# Reading a minibinder interface on an ankyrin repeat protein

The target, an ankyrin repeat domain-containing protein from Actinomycetes: MAEPDLSVLRERAANGDQTAIDILIELAGERGDMDELRGLAENGSSDAADQLIEVATELGDLGELRRLADGGNITAAEQLRELTEE

The starting design, an 82-residue minibinder: SRLERKLEKLIRLLAREIKSLERKARIVAAGRAYWIEMQETDGGRAESAREIFIRGIAAFLKMQEEIEETIEEIIEVVEALS

Structure prediction before any mutation:
């Protein structure tokens, strides 16, 4: 039990509802669900990209950070540099 | 120096944490709005919506704690540099 019912939120997010998108970003971040965060970011959510960077940094996922940096994300490039500079 | 580089990284971390806190504030507002709506239009989802709202508040408070910890660390490094 205990998992919230996300069907309404996901349907509304798919239709551009910012309230639903905001809620989904937080819940995906709690679970470390980078696949969901990436999908939201690819659909144009800069907040999802920020949350994805936070999760990737916590997990040390340099591949995800590099992908975001290669796509032009300055924050991801900065985080990647910090994690790999010694 | 190593302490100066550590201070720079901590200040960047603080800036990112503040941005995250601002996002979490919006999520708390969104969660409240969703819970109110479900209470009025789809009561079968009201309990789930309430849980989402409460978890959003908890996430905000946890980020606030992280910011306080980052600030404490900054102060320690500044004192070590003086």
């Amino acid at each position: 039990m205990a998992e919230p019912d996300l069907s309404v939120l996901r349907e509304r997010a798919a239709n551009g509802d910012q309230t639903a998108i905001d809620i989904l970003i937080e819940l995906a971040g709690e679970r470390g669900d980078m696949d969901e965060l990436r999908g939201l970011a690819e659909n144009g959510s800069s907040d999802a990209a920020d949350q994805l960077i936070e999760v990737a940094t916590e997990l040390g996922d340099l591949g995800e950070l590099r992908r975001l940096a290669d796509g032009g994300n300055i924050t991801a490039a900065e985080q990647l540099r910090e994690l790999t500079e010694e | 120096s190593r302490l100066e580089r550590k201070l720079e990284k901590l200040i960047r971390l603080l800036a990112r944490e503040i941005k995250s806190l601002e996002r979490k504030a919006r999520i708390v507002a969104a969660g409240r709005a969703y819970w109110i709506e479900m209470q009025e239009t789809d009561g079968g989802r009201a309990e789930s919506a309430r849980e989402i709202f409460i978890r959003g508040i908890a996430a905000f408070l946890k980020m606030q704690e992280e910011i306080e910890e980052t600030i404490e660390e900054i102060i320690e490094v500044v004192e070590a540099l003086s």

The site was mostly helical and strongly acidic. Target residues such as E26, E30, D47, E54 and E82 offered carboxylates, while P4, V8, L9, I23 and L27 formed a nonpolar patch toward the N-terminus. The binder met this surface with helices 1 and 2.

All structures here were computer models, and every effect on binding was predicted from them rather than measured. Each variant was compared with the reference, meaning the best design up to that point.

## Along the target's acidic surface

M63K, in binder helix 2, was predicted to improve binding. The methionine had only grazed target E54, whereas the lysine formed a salt bridge with it. Both side chains are long and flexible, so the gain probably came from placing a positive charge within reach of the carboxylate. This variant became the reference.

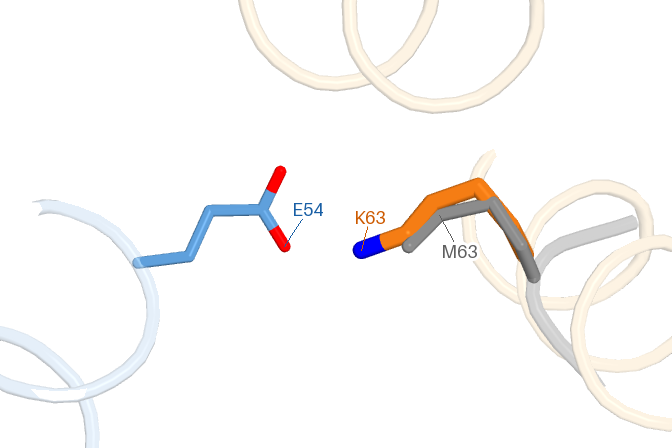
M63K beside target E54, with the old side chain in gray, the new one in orange and the target residue in blue. In every panel, a dashed line is a polar contact in that particular model; the text follows the consensus of the predictions, so the two can differ.

R55L, also in helix 2, ranked worse. The arginine's salt bridge with target E30 gave way to leucine packing against target L27, and binder A59 came to rest against E30. In this setting the new packing apparently did not repay the lost charge pair, and R55 stayed.

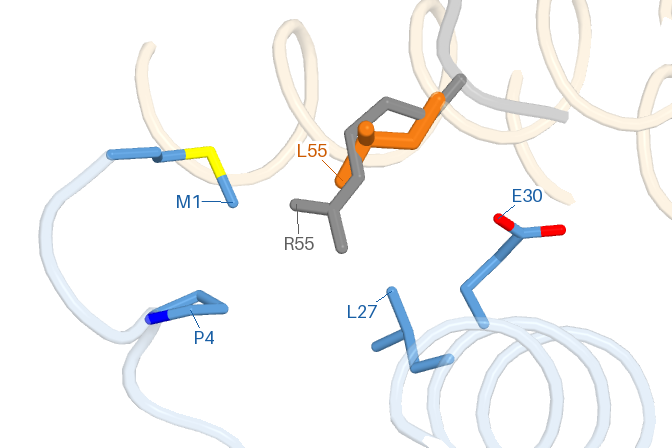
R55L with target M1, P4, L27 and E30.

In helix 1, R12T was predicted to impair binding and was dropped. Binder R12 had formed a salt bridge with target E82, which the short threonine hardly reached. Binder R16 also lost its packing against target Q79, and binder E66 came near the like-charged target E58. Any of these may have contributed, despite a hydrogen bond gained between binder R45 and target S7.

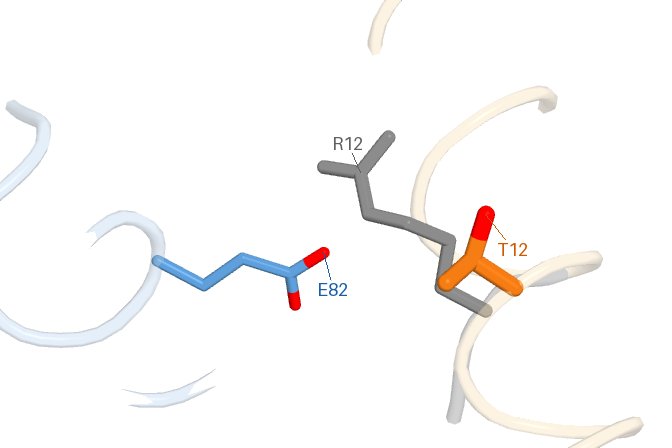
The binder mutation R12T near target E82.

K63T ranked worse, so the lysine remained in helix 2. Threonine made no lasting contact with the target, and the bridge to target E54 disappeared, as did the one from binder K24 to target E26. With methionine and threonine both behind lysine, position 63 seemed to need reach and positive charge together.

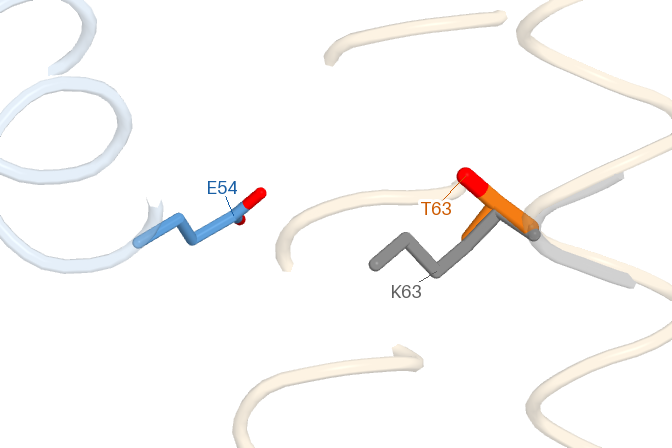
K63T alongside target E54.

R16K, in helix 1, left predicted binding about the same and was not adopted. Lysine preserved the salt bridge with target E82 but gave up the arginine's hydrogen bond and packing with target Q79. This suggested that the Q79 contacts were dispensable while the charge pair held.

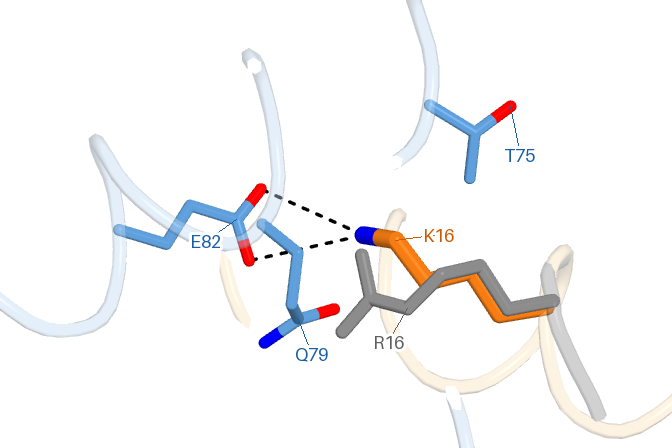
R16K with target T75, Q79 and E82.

Farther along helix 1, K24L ranked far worse and was discarded. The lysine had formed a salt bridge with target E26, and the leucine merely lay against that residue. Covering a carboxylate with hydrocarbon can strip away water without supplying a polar partner, a plausible reason for so large a penalty.

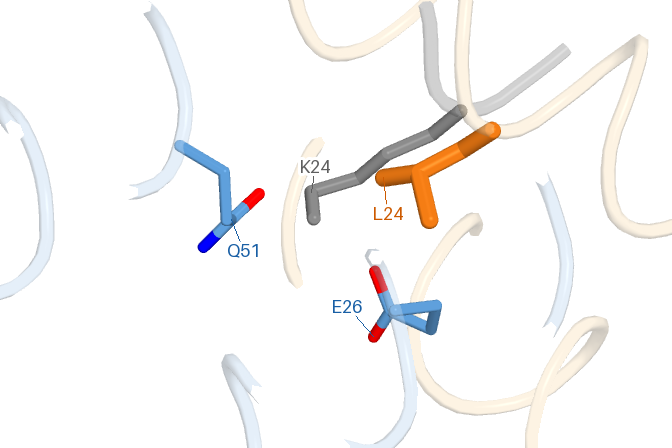
K24L with target E26 and Q51.

## The ends of helix 1

E37H was predicted to impair binding, and the reference kept its glutamate. Here the usual polarity was reversed, with acidic binder E37 bridging to basic target R12. Histidine, mostly uncharged at neutral pH, only brushed that arginine, so the missing negative charge was the likely cost.

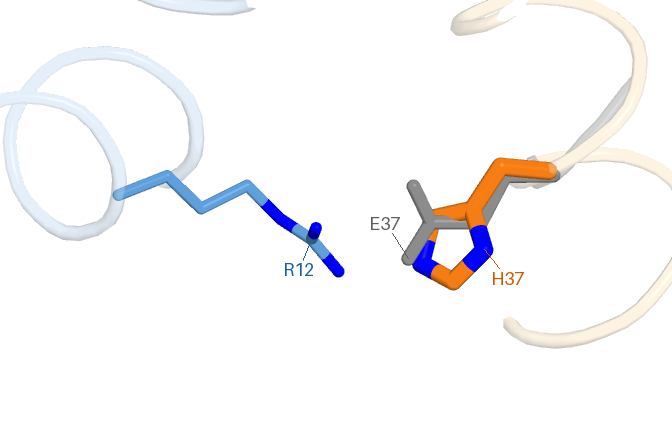
E37H near target R12.

At the other end of the helix, R5K made no appreciable difference to the ranking and was not kept. Neither side chain engaged the target consistently, and the charge was conserved. A new contact between binder E51 and target M1 brought no evident benefit.

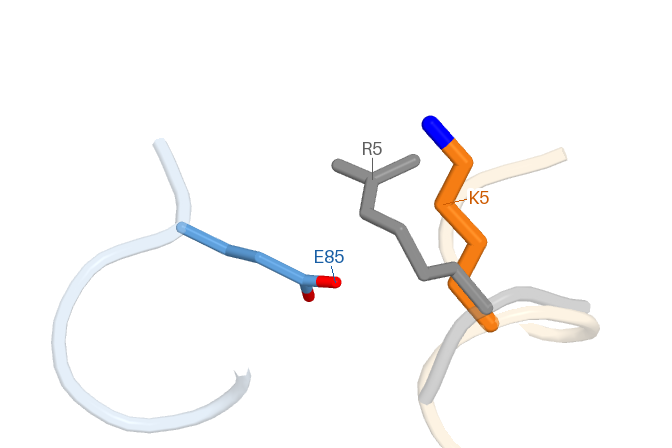
R5K shown with target E85.

One turn along, K9T ranked worse and was set aside. The lysine had reached target E85 to form a salt bridge, while the threonine sat against target E82 instead. A short, neutral side chain was presumably a poorer match for the target's acidic C-terminal end.

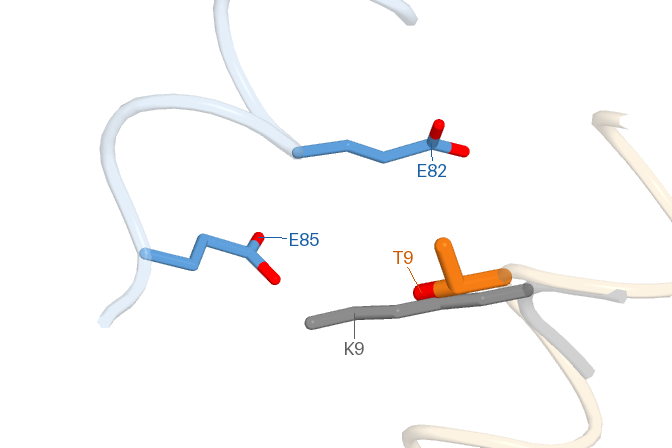
K9T with target E82 and E85.

## The nonpolar patch and the periphery

I52F, in helix 2, was predicted to impair binding severely. Isoleucine had nestled against target P4 and L27, but phenylalanine only skimmed target I23 and L27. Helix 1 suffered too: binder R16 and R23 lost their packing against target Q79 and Q51, respectively, and binder S20 lost its hydrogen bond to target E54. Such distant losses suggested that the rigid ring fitted poorly and shifted the whole binder. I52 was retained.

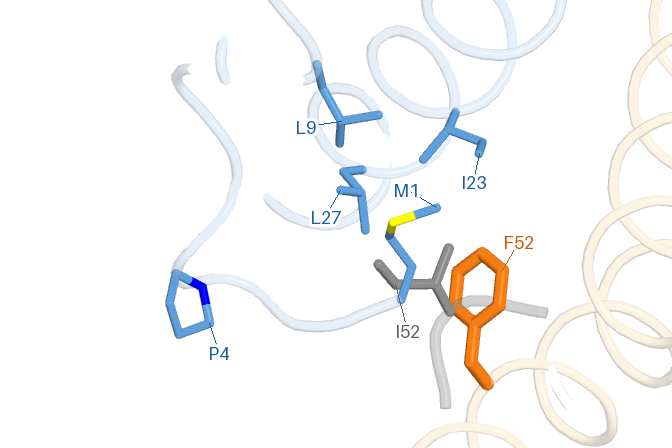
I52F with target M1, P4, L9, I23 and L27.

G56L, a turn farther along helix 2, ranked better. Glycine had made no stable contact, whereas leucine settled against target I23 and E26. It probably filled vacant space, and it may also have steadied the helix, since leucine favors that conformation much more than glycine does. Unlike K24L, this mutation put leucine beside target E26 without removing a charged partner. G56L joined M63K in the reference.

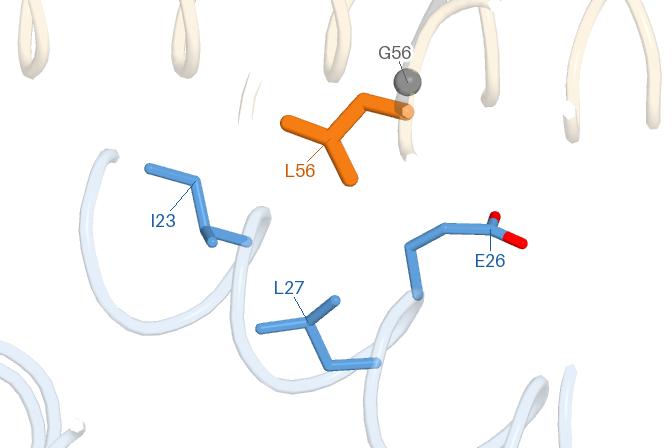
G56L with target I23, E26 and L27.

Near the start of helix 1, R2N left the ranking essentially unchanged and was not carried forward. Neither residue held a contact with the target, which likely explained why this positive charge was expendable.

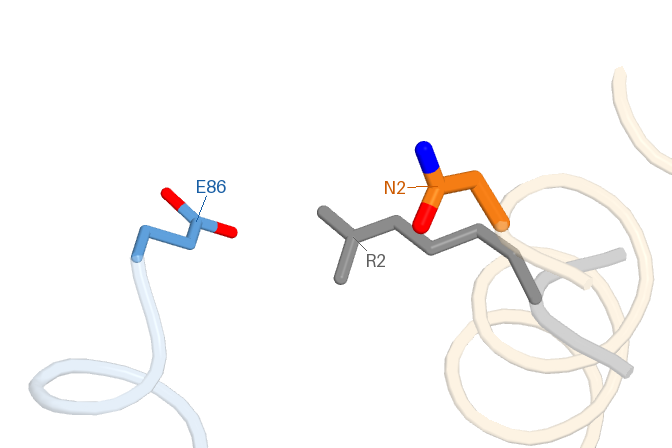
R2N shown with target E86.

I27A, in helix 1, was predicted to improve binding. Isoleucine had pressed against target D22 and E26, and alanine touched only E26. Binder R23 gained a salt bridge to E26, and both R23 and K24 now packed against it, although contacts from binder R23 to target D50 and from binder A59 to E26 were lost. Trimming a bulky nonpolar group from an acidic spot may have let its charged neighbors move in. I27A was added to the reference.

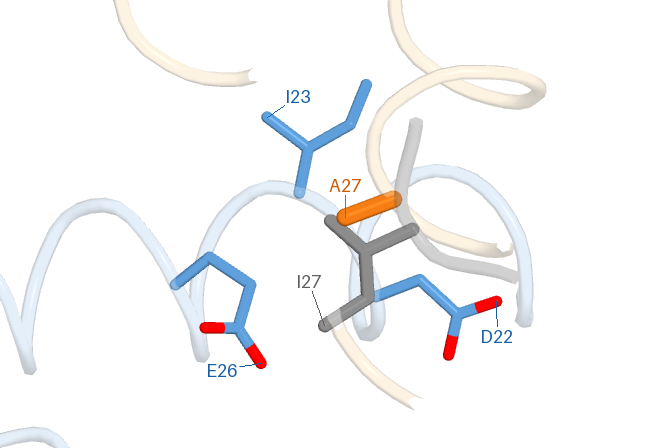
I27A with target D22, I23 and E26.

L13K, earlier in the same helix, ranked level with the new reference and was not adopted. Position 13 made no persistent target contact with either side chain. An extra positive charge without a partner seemed to offer little, even against so acidic a target.

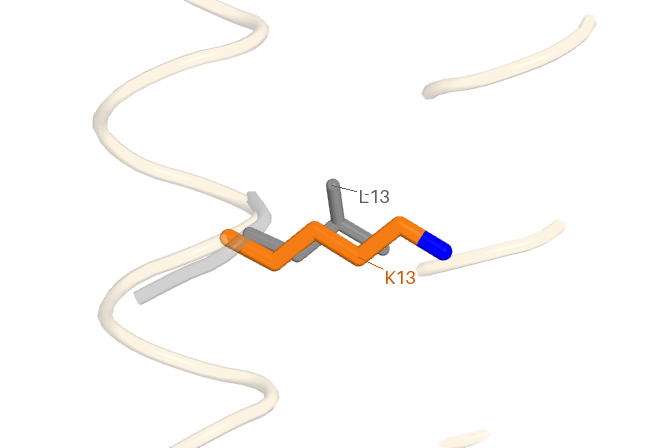
L13K, with no target residue close enough to be drawn.

## The flanks and center of the site

Predicted binding hardly changed with R12M, and helix 1 kept its arginine. Methionine lost the salt bridge to target E82 and made only glancing contact with target E78 and E82. The loss of that bridge therefore could not fully explain R12T. Methionine's greater length and helix preference may have mattered, although the two mutations were made on different references.

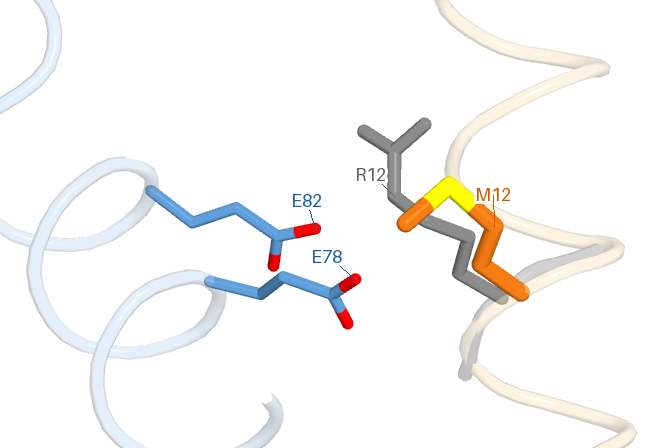
The binder mutation R12M with target E78 and E82.

A30G, in helix 1, ranked about the same and was not kept. Alanine had fitted against target T19 and I23, which glycine scarcely touched. Meanwhile binder R26 gained a salt bridge with target D22, and binder Y34 traded contact with target I23 for V8. The gains and losses may have canceled.

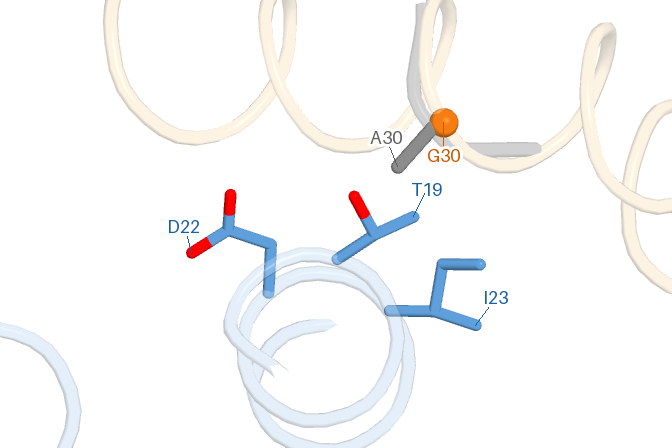
A30G with target T19, D22 and I23.

Back in helix 2, R55V was neutral for predicted binding, leaving the reference as it was. Valine gave up the bridge to target E30 and lay against target L27 and E30. Binder K62 took over as E30's charged partner and binder A59 also met E30, while binder L56 lost contact with target E26 and binder E66 approached target E58. No replacement bridge had appeared with R55L, which could explain the different outcomes, though the reference had also changed in between.

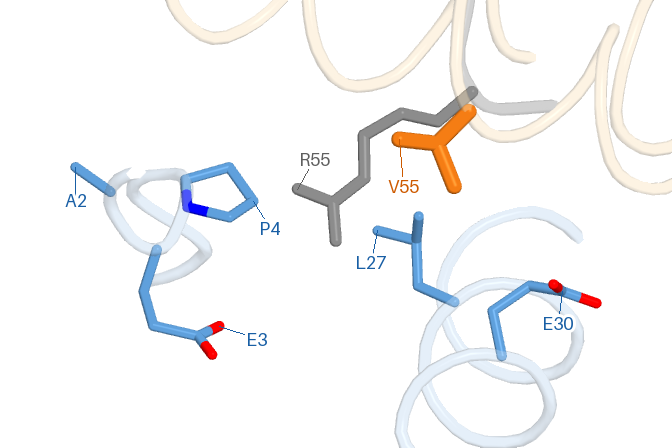
R55V with target A2, E3, P4, L27 and E30.

At the adjacent position, L56F ranked on a par with the reference, so leucine stayed. Both side chains contacted target I23, E26 and L27. With the ring present, binder R23 left target E26 for D50, and binder K24 no longer packed against E26, at no evident net cost. Position 56 thus appeared more tolerant of bulk than position 52.

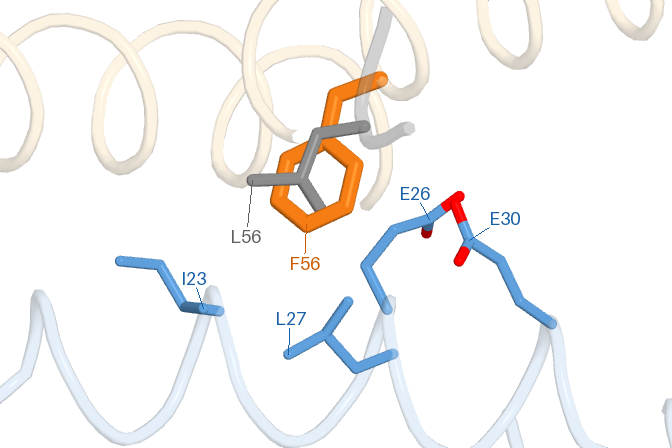
L56F with target I23, E26, L27 and E30.

K19R, in helix 1, had no clear effect on predicted binding and was not taken up. The lysine in this reference only brushed target D50, and the arginine made similarly slight contact with target T75. One marginal contact replaced another, with the charge unchanged.

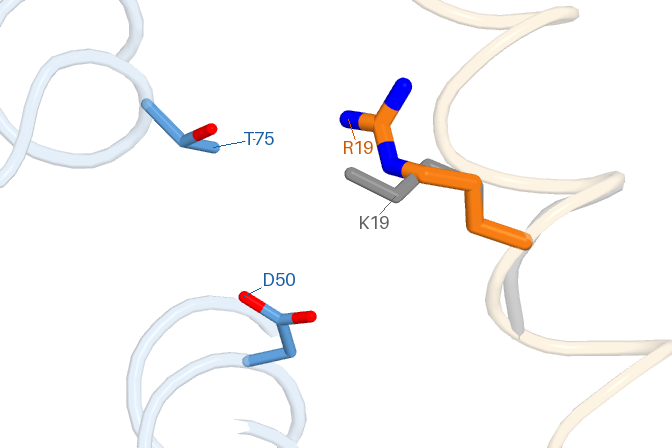
K19R with target D50 and T75.

## The whole interface

The best design carried M63K, G56L and I27A. It ranked far better than the start, and its interface was predicted with confidence.

Its sequence: SRLERKLEKLIRLLAREIKSLERKARAVAAGRAYWIEMQETDGGRAESAREIFIRLIAAFLKKQEEIEETIEEIIEVVEALS

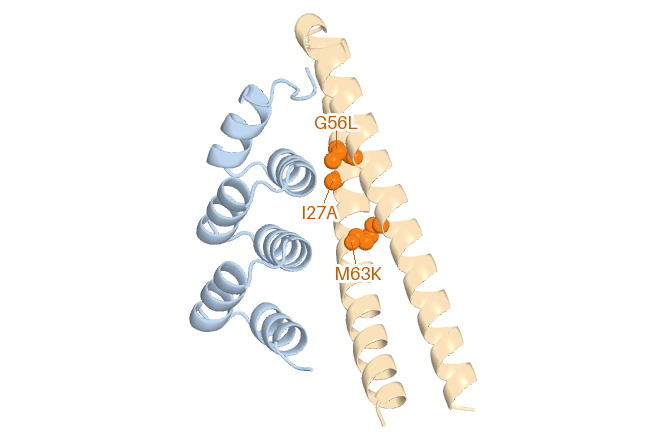
The final complex, with the target in pale blue, the binder in pale orange and the side chains that differ from the start as orange spheres.

The predictions favored long, positively charged binder side chains placed directly against target carboxylates. The clearest cases were K24 at target E26, K63 at target E54 and K9 at the acidic C-terminal end, where its final partner was target E86. Binder position 16 accepted either arginine or lysine, and target E30 seemed to want a basic partner from position 55 or 62. Opposite target R12, the acidic E37 was preferred. Binder S20, R23, R26, Y34, R45 and S48 also lined the modeled interface, but were never mutated.

Around the nonpolar patch, the predictions favored a fitting size at each binder position: isoleucine at 52, a large hydrophobic residue such as leucine or phenylalanine at 56, and a small alanine at 27. They weighed most heavily against phenylalanine at 52 and leucine at 24, and also against threonine at 9, 12 or 63, histidine at 37 and leucine at 55. Mutations at positions with little or no target contact, namely 2, 5, 13 and 19, offered no predicted gain.